A nanobody against cichlid S100 beta

The site on this target, the neural S100 calcium binding protein beta from Cichlidae, is a mostly helical surface where leucines, phenylalanines and cysteines lie among aspartates and glutamates. A binder has to cover the greasy side chains while accommodating the negative charges beside them. All structures here were computed, and every gain, loss or tie is an estimate rather than a measurement.

Target sequence: MMTDLETSMATIIAVFQKYSEREGDKHKLKKGELKDLLHDELPDLMASVNDQAALDSLMESLDTDGDAECNFQEFMAFIATVTVCCHEFFKDEHE

Starting nanobody: QVQLQQSGGGLVQAGGSLRLSCAASGRDFLILIVGWFRQAPGKEREFVGGILPLGSTTTYADSVRGRFTISRDDAKATVYLQMNSLKPEDTAVYYCATMALDLKERLKPTGRIWGQGTQVTVSS

This is the structural model for those sequences.
Amino acid sequence: MMTDLETSMATIIAVFQKYSEREGDKHKLKKGELKDLLHDELPDLMASVNDQAALDSLMESLDTDGDAECNFQEFMAFIATVTVCCHEFFKDEHE
Amino acid sequence: QVQLQQSGGGLVQAGGSLRLSCAASGRDFLILIVGWFRQAPGKEREFVGGILPLGSTTTYADSVRGRFTISRDDAKATVYLQMNSLKPEDTAVYYCATMALDLKERLKPTGRIWGQGTQVTVSS
């Protein structure tokens, strides 16, 4: 029986592969694949990204090595950043 | 920079209702979470509730659970706090707050950004 954390980690990997395996290098997300992943899997988060320039800026930020693709490490860094920010938001509630 | 504009406060009798609004503006930011805090005179600011950008999951302080509801209207970039069954002890200045990622600074977190505050007064 997998724990909730083990399930969560396995699901993150599976979601990445679901989109990265569509075309080309099956271990990286092309710009179109990353766009599809973000819109389909994180729609509430993407609600504040309302124009192409903002979307391009987001995707450029995820491409830290400049190869116009998003590898798994870059994807995980993004997930971690969002999760940490959401967690940190609640810290001051207990002053 | 992200800016939050609040509206909807005022005076209401105990048992009444009010809805607060928090409208976000800011180009080139990824808005992550919006929450509500309140500060009564002479008290520390306390958490009221929040809404995550993850399936619109909400969480509430025990003191307001069942009476307050947070919702989001993405088309208006606005988060609402619906306050029902209001009590005199709910009297406070209510603040919305957010955290965002700066899309022009490679997703640098903004830290917590506060709205201007709105007074809610509940008379007995």
């Amino acid at each position: 029986m997998m724990t909730d954390l083990e399930t969560s980690m396995a699901t993150i990997i599976a979601v990445f592969q679901k989109y990265s395996e569509r075309e080309g290098d099956k271990h990286k997300l092309k710009k179109g694949e990353l766009k599809d992943l973000l819109h389909d899997e994180l729609p509430d988060l993407m609600a504040s990204v309302n124009d192409q320039a903002a979307l391009d800026s987001l995707m450029e930020s995820l491409d830290t090595d400049g190869d116009a693709e998003c590898n798994f490490q870059e994807f995980m860094a993004f997930i971690a950043t969002v999760t940490v920010c959401c967690h940190e938001f609640f810290k001051d509630e207990h002053e | 920079q992200v800016q939050l504009q609040q509206s909807g406060g005022g005076l209401v009798q105990a048992g009444g209702s009010l809805r607060l609004s928090c409208a976000a503006s800011g180009r080139d930011f990824l808005i992550l979470i919006v929450g509500w805090f309140r500060q009564a005179p002479g008290k520390e600011r306390e958490f009221v509730g929040g809404i995550l950008p993850l399936g619109s999951t909400t969480t509430y302080a025990d003191s307001v659970r069942g009476r307050f509801t947070i919702s989001r209207d993405d088309a208006k970039a606005t988060v609402y706090l619906q306050m029902n069954s209001l009590k005199p002890e709910d009297t406070a200045v209510y603040y919305c707050a957010t955290m965002a990622l700066d899309l022009k600074e490679r997703l640098k977190p903004t830290g917590r950004i506060w709205g201007q505050g709105t007074q809610v007064t509940v008379s007995s």

Numbering is sequential along each chain and follows no antibody scheme. Swaps always refer to the binder, and each candidate was compared with the parent sequence, the best design up to that point.

Candidate 1. The swap modeled was G55I, and it appeared to impair binding. In CDR2, G55 had made a backbone hydrogen bond to target D44, whereas isoleucine found no steady partner. Binder P53 also lost its backbone bond to target L45, suggesting that the branched residue disturbed the loop's shape.

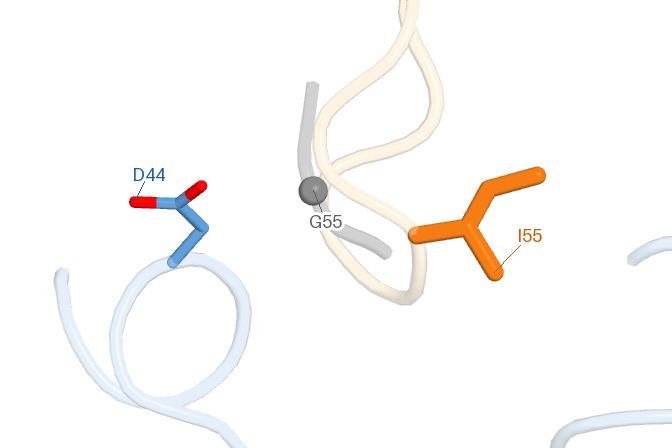
G55I near target D44, with the old side chain gray, the new one orange and target residues blue. Here and below, any dashes link polar atoms that lie close in one sampled model; a bond that most other predictions lack is treated as absent in the text.

Candidate 2. For L101V+L103M, predicted binding deteriorated. In CDR3, the shorter valine gave up the contact L101 had with target T81. Methionine kept target L58, traded A54 for S57 and added a backbone bond to S61. Lost reach at 101 may have been the cost, but neither swap was tested alone.

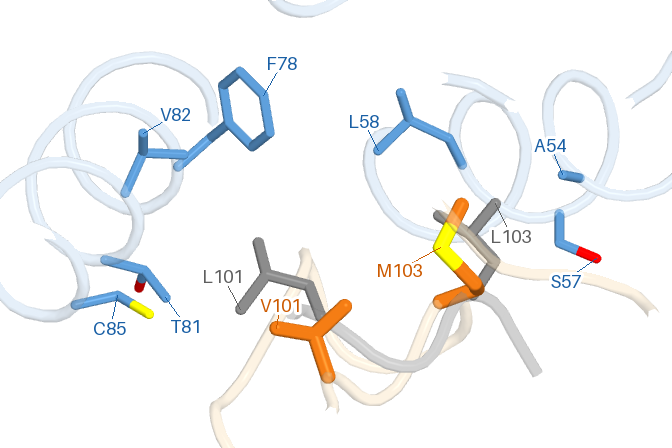
L101V+L103M among target A54, S57, L58 and T81.

Candidate 3. The G55P+P109W variant was predicted to engage the target far less strongly than the parent sequence. Tryptophan in CDR3 kept target C85 and added E88. Proline, which has no amide hydrogen, lost the bond from position 55 to target D44. The backbone bonds from binder P53 and S56 went too, again suggesting a distorted CDR2.

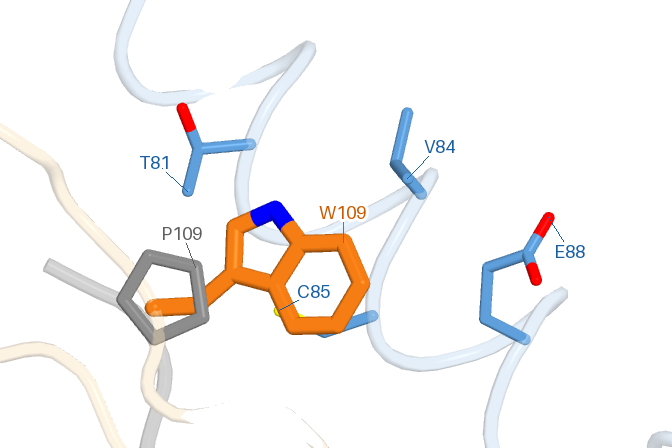
P109W beside target C85 and E88.

Candidate 4. Modeled together, L32R+L52A+L101I+R112D appeared to impair binding severely. No reliable complex emerged, so the new contacts were unknown. Binder L32 had covered target V82 and C85, L52 had covered C86 and F90, and R112 had paired with D92. Charge on a nonpolar patch, a shortened side chain and an acid facing an acid were all plausible liabilities.

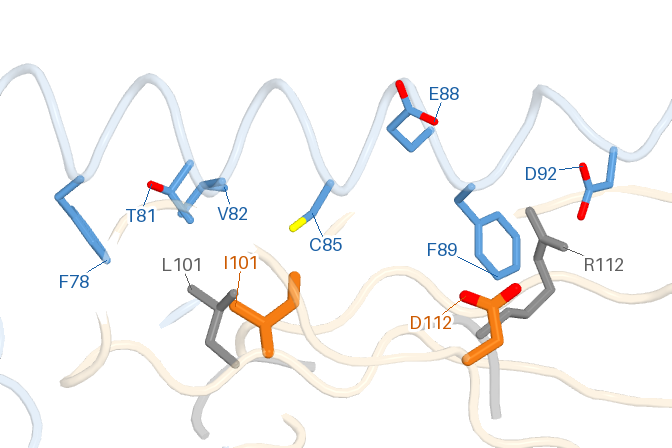
R112D and L101I laid onto the earlier pose, near target T81, F89 and D92.

Candidate 5. With L107D, predicted binding deteriorated sharply. The model could not place the binder with confidence. This CDR3 leucine had rested against target L58, S61 and F78, where a carboxylate would probably shed its water with little compensation.

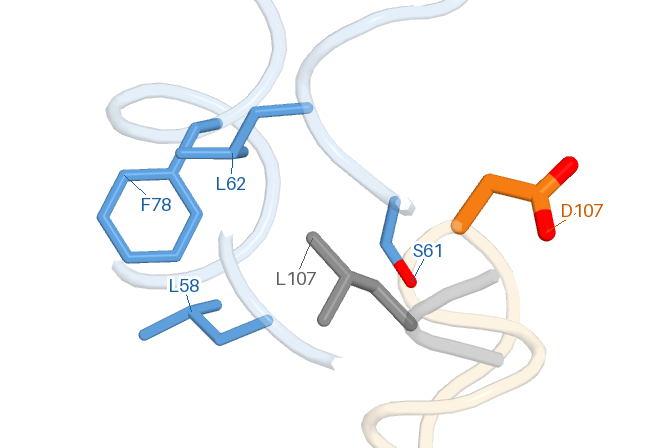
L107D laid onto the earlier pose, near target L58, S61, L62 and F78.

Candidate 6. The I33V+R112K variant was predicted to engage the target more strongly and became the parent sequence. Valine in CDR1 preserved the packing on target F89 and F90. Lysine kept its packing and hydrogen bond at F89 but lost arginine's salt bridge to D92 and bond to E88. Binder P53 gained contact with target D44, yet the contacts did not clearly explain the improvement.

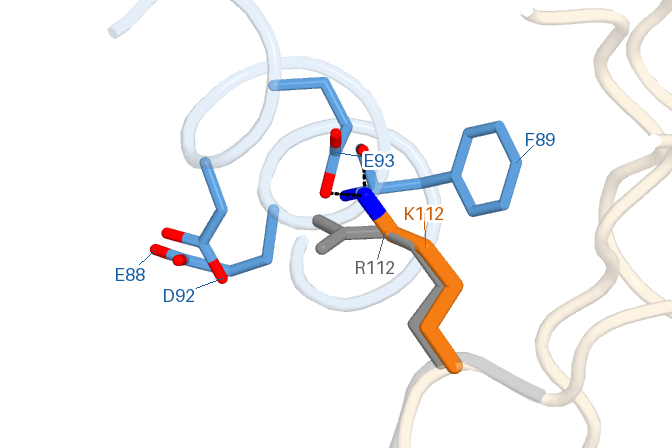
R112K near target E88, F89, D92 and E93.

Candidate 7. The model of L30I+L101P suggested greatly impaired binding. In CDR1, isoleucine kept target L45 but exchanged F78 for S48 and V49. Proline left target T81 and only grazed C85, while binder L107 lost target S61. Both swaps thus withdrew from the helix bearing F78 and T81, a likely source of the loss.

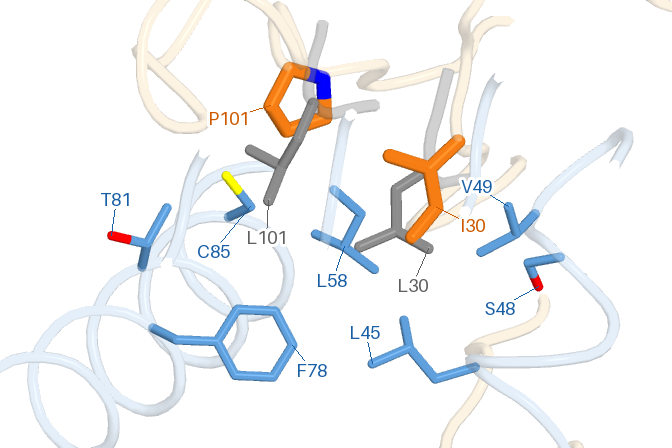
L30I+L101P among target L45, V49, F78, T81 and C85.

Candidate 8. For L30V+L54I, predicted binding declined. Valine held target L45 but no longer reached F78. Position 54 in CDR2 only brushed target D44 with either residue, so the shorter side chain at 30 seemed the likelier cause.

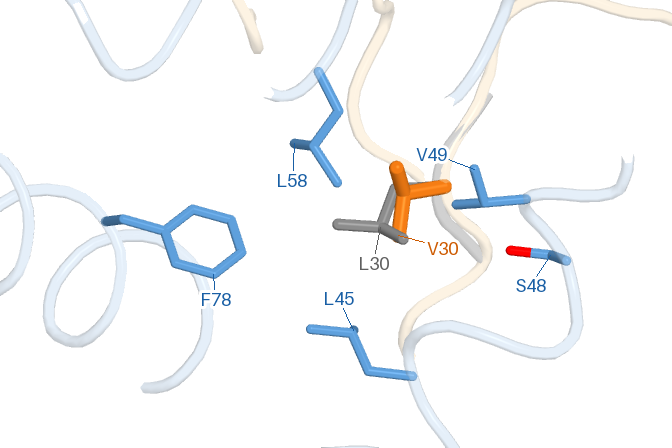
L30V near target L45 and F78.

Candidate 9. The R27Y+L32I+G35L+L103W variant engaged the target far less strongly in the prediction. Y27 had no steady partner, I32 kept leucine's contacts, L35 reached target F89, and W103 added V49 and S57. However, binder V33 lost target F90, F37 lost F89, and the P53 backbone bond to L45 broke. The added bulk may have displaced existing contacts.

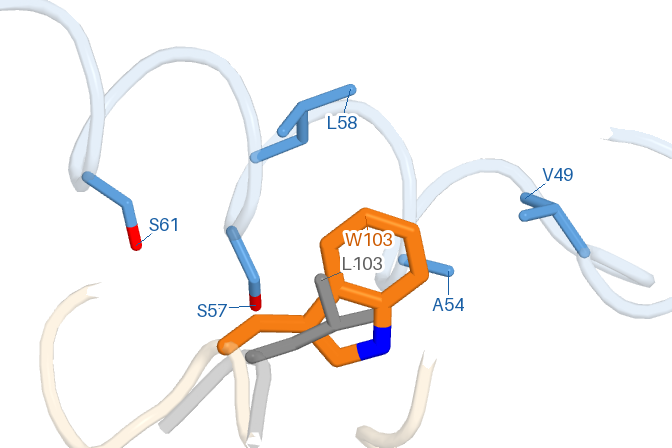
L103W among target V49, A54, S57 and L58.

Candidate 10. Modeled next was G35R+P53L, which appeared to impair binding. Arginine lay against target F89, which glycine had scarcely reached. Leucine kept the backbone bond to target L45 but lost proline's packing on D44 and L45. Binder I31 also left target S48, and V33 left F90. Either swap could have been responsible.

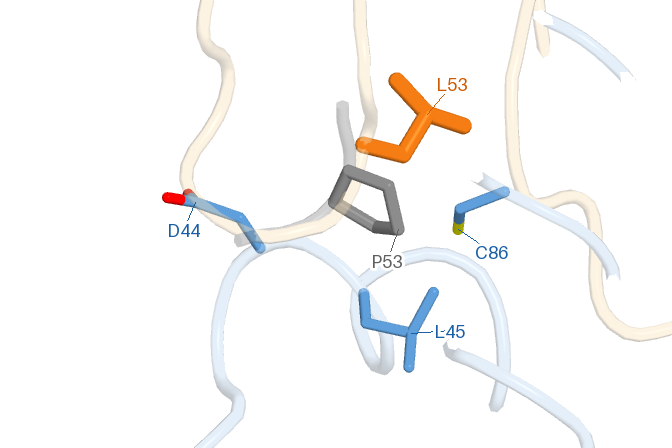
P53L near target D44, L45 and C86.

Candidate 11. With L54W, predicted binding held about steady, and the parent sequence was kept. Tryptophan reached target C86, where leucine had only skimmed D44, while binder P53 lost its packing on D44. The position seemed to accept bulk without profiting from it.

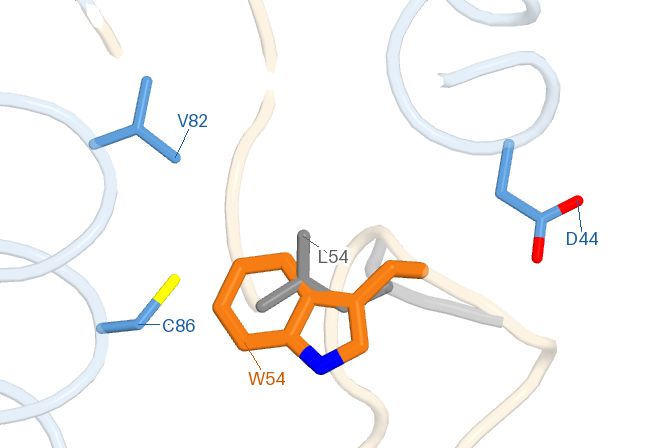
L54W near target D44, V82 and C86.

Candidate 12. The G50S variant was predicted to engage the target about as strongly as the parent sequence and was not kept. Serine in CDR2 packed against target F90, but binder L52 and T59 lost that ring and L32 lost V82. The gain and losses apparently cancelled.

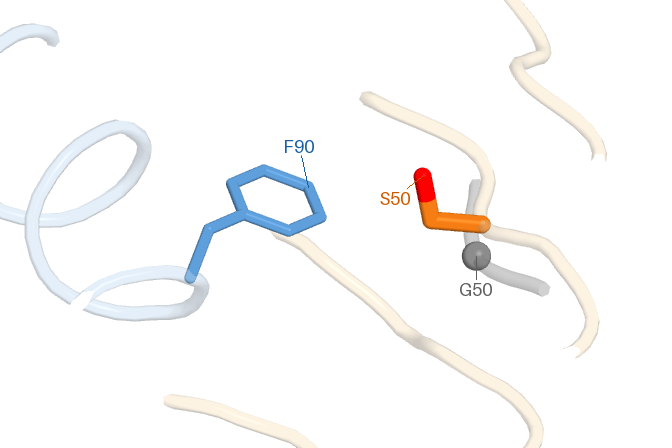
G50S beside target F90.

Candidate 13. In the model, S56D+P109I appeared to weaken binding. Isoleucine kept target C85 and added T81. Aspartate, however, replaced serine's hydrogen bonds to target D44 with a like charge. Binder P53 and R72 also lost their hydrogen bonds in this region, consistent with repulsion loosening CDR2.

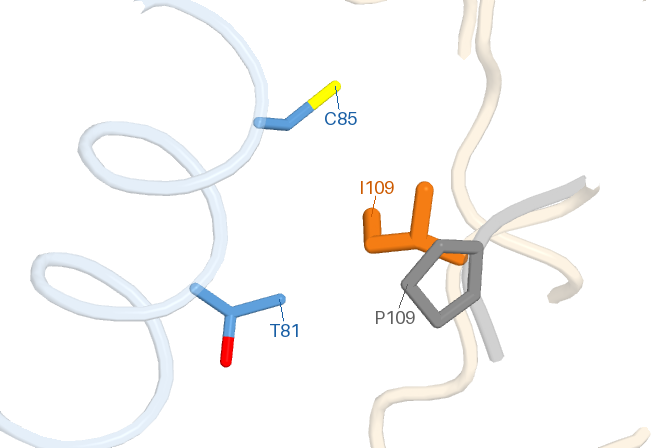
P109I against target T81 and C85.

Candidate 14. For R27Y+L30Y+P53I+L101V, predicted binding deteriorated greatly. Y27 again found no partner, while Y30 kept target F78 but traded L45 for V49 and L58. I53 lost the backbone bond to L45, V101 made only glancing contacts, and binder I31 left target S48. The hold around L45 seemed to suffer most, though no swap could be singled out.

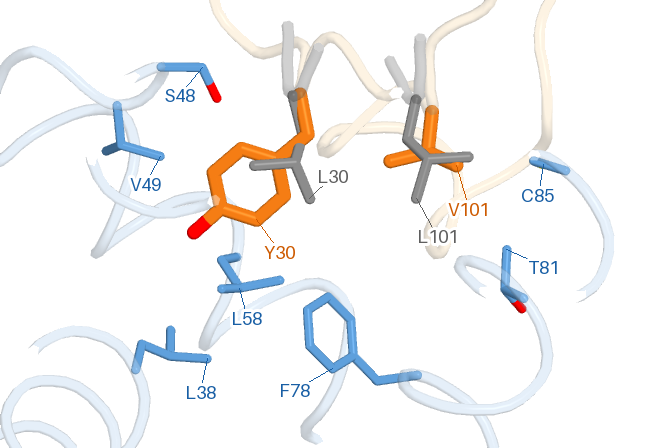
L30Y and L101V among target V49, L58, F78 and T81.

Candidate 15. The P53F variant was predicted to engage the target more strongly and became the parent sequence. Phenylalanine gave up proline's contact with target D44 but retained both the backbone bond and the packing at L45, a combination neither leucine nor isoleucine had achieved in their candidates. Binder L54 gained target V82, and framework R72 formed a salt bridge with D44. The ring may have seated CDR2 better.

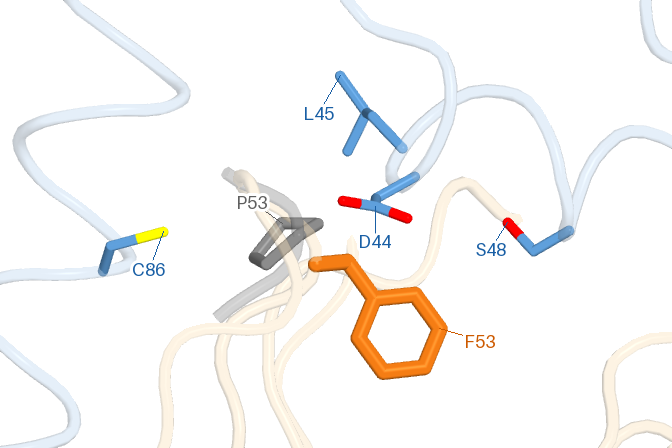
P53F near target D44, L45, S48 and C86.

Candidate 16. The modeled combination L52N+G55I+M99A+L107H appeared to impair binding. N52 kept leucine's partners, but I55 again lost target D44 and A99 lost C85. H107 kept target F78, gained T81 and bonded to the S61 backbone while leaving L58 and L62. Thinner nonpolar coverage by CDR3 probably contributed.

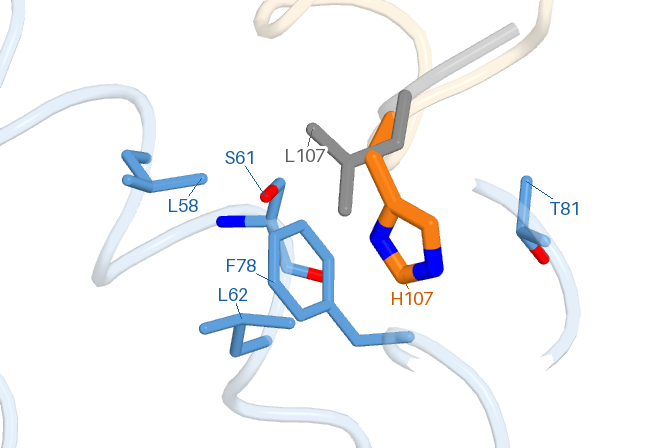
L107H among target L58, S61, L62, F78 and T81.

Candidate 17. For G35R alone, predicted binding deteriorated. Arginine packed on target F89 and bonded to the D92 backbone, but binder V33 and F47 lost F90, and F37 lost F89. Although binder L52 and T59 picked up F89, the long side chain seemed to upset the fit around both rings.

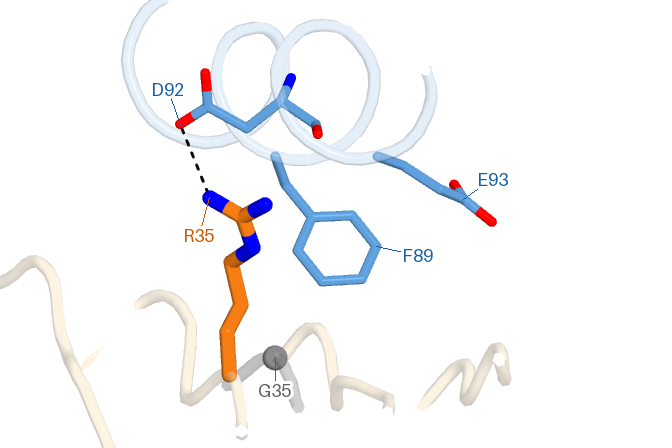
G35R near target F89, D92 and E93.

Candidate 18. The L54V+M99E+L103I+K108R variant was predicted to engage the target more strongly and became the parent sequence. V54 moved from target V82 to L45, and E99 retained methionine's packing on C85 and F89. I103 traded target A54 for S57 while keeping L58 and the S61 backbone bond. Position 108 had no steady contact before or after, and binder G55 lost its bond to target D44. These modest shifts did not explain the gain.

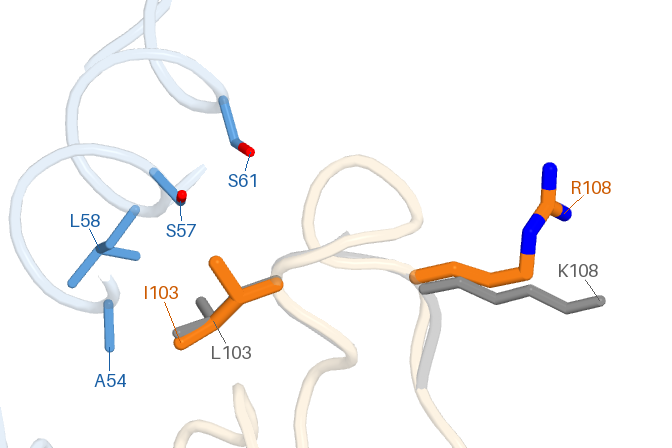
L103I and K108R, with target A54, S57, L58 and S61.

Candidate 19. The swaps modeled were G50A+L101I, and they appeared to impair binding. Alanine packed on target F90 and isoleucine kept T81. Binder T59 regained target F90, but V33 lost it and I31 lost S48. Since serine had been tolerated at 50 earlier, branching at 101 was a plausible but unproven cause.

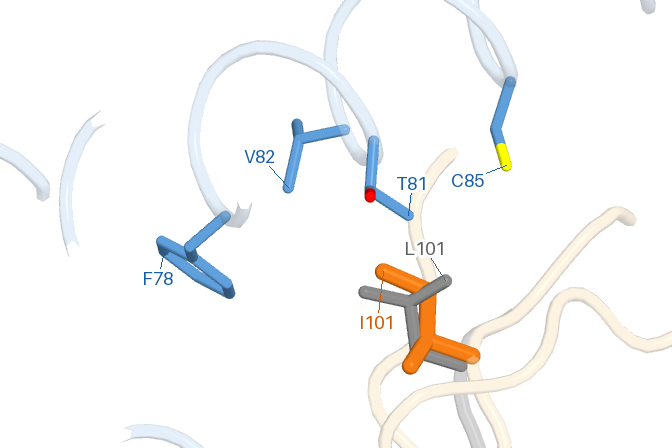
L101I near target F78, T81, V82 and C85.

The best design was candidate 18, carrying I33V+P53F+L54V+M99E+L103I+K108R+R112K. Its predicted binding was far better than that of the start, and its interface was modeled with confidence.

Final sequence: QVQLQQSGGGLVQAGGSLRLSCAASGRDFLILVVGWFRQAPGKEREFVGGILFVGSTTTYADSVRGRFTISRDDAKATVYLQMNSLKPEDTAVYYCATEALDIKERLRPTGKIWGQGTQVTVSS

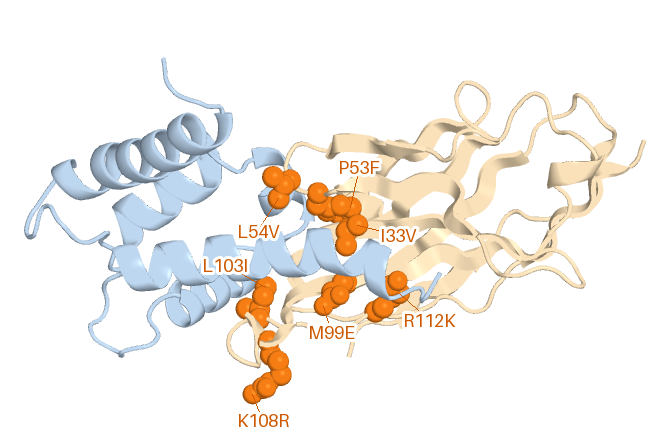
The final complex, with the target pale blue, the binder pale orange and side chains changed from the start as orange spheres.

The predictions favor a binder that covers this target's nonpolar patches with closely fitting side chains. They favor leucine at binder 107 against target L58, L62 and F78, at 30 bridging L45 and F78, and at 101 against T81, although 30 and 101 were only changed alongside other swaps. Binder L32 and P109 cover target C85, and V33, F37, F47 and L52 surround F89 and F90. In CDR2, the models favor phenylalanine at 53 with its backbone bond to target L45 intact, and glycine at 55, probably for loop shape, since its own hydrogen bond proved dispensable.

At the acidic margins, the predictions favor hydrogen bond donors and positive charges: binder S56 and R72 at target D44, and R45 and K112 at E93. They disfavor an acid at 107, probably also at 56 or 112, and bulk at 35. Acid was not excluded everywhere, as E99 showed. Above all, they disfavor adding a new contact at the cost of the existing hold on target L45, F78 or F90.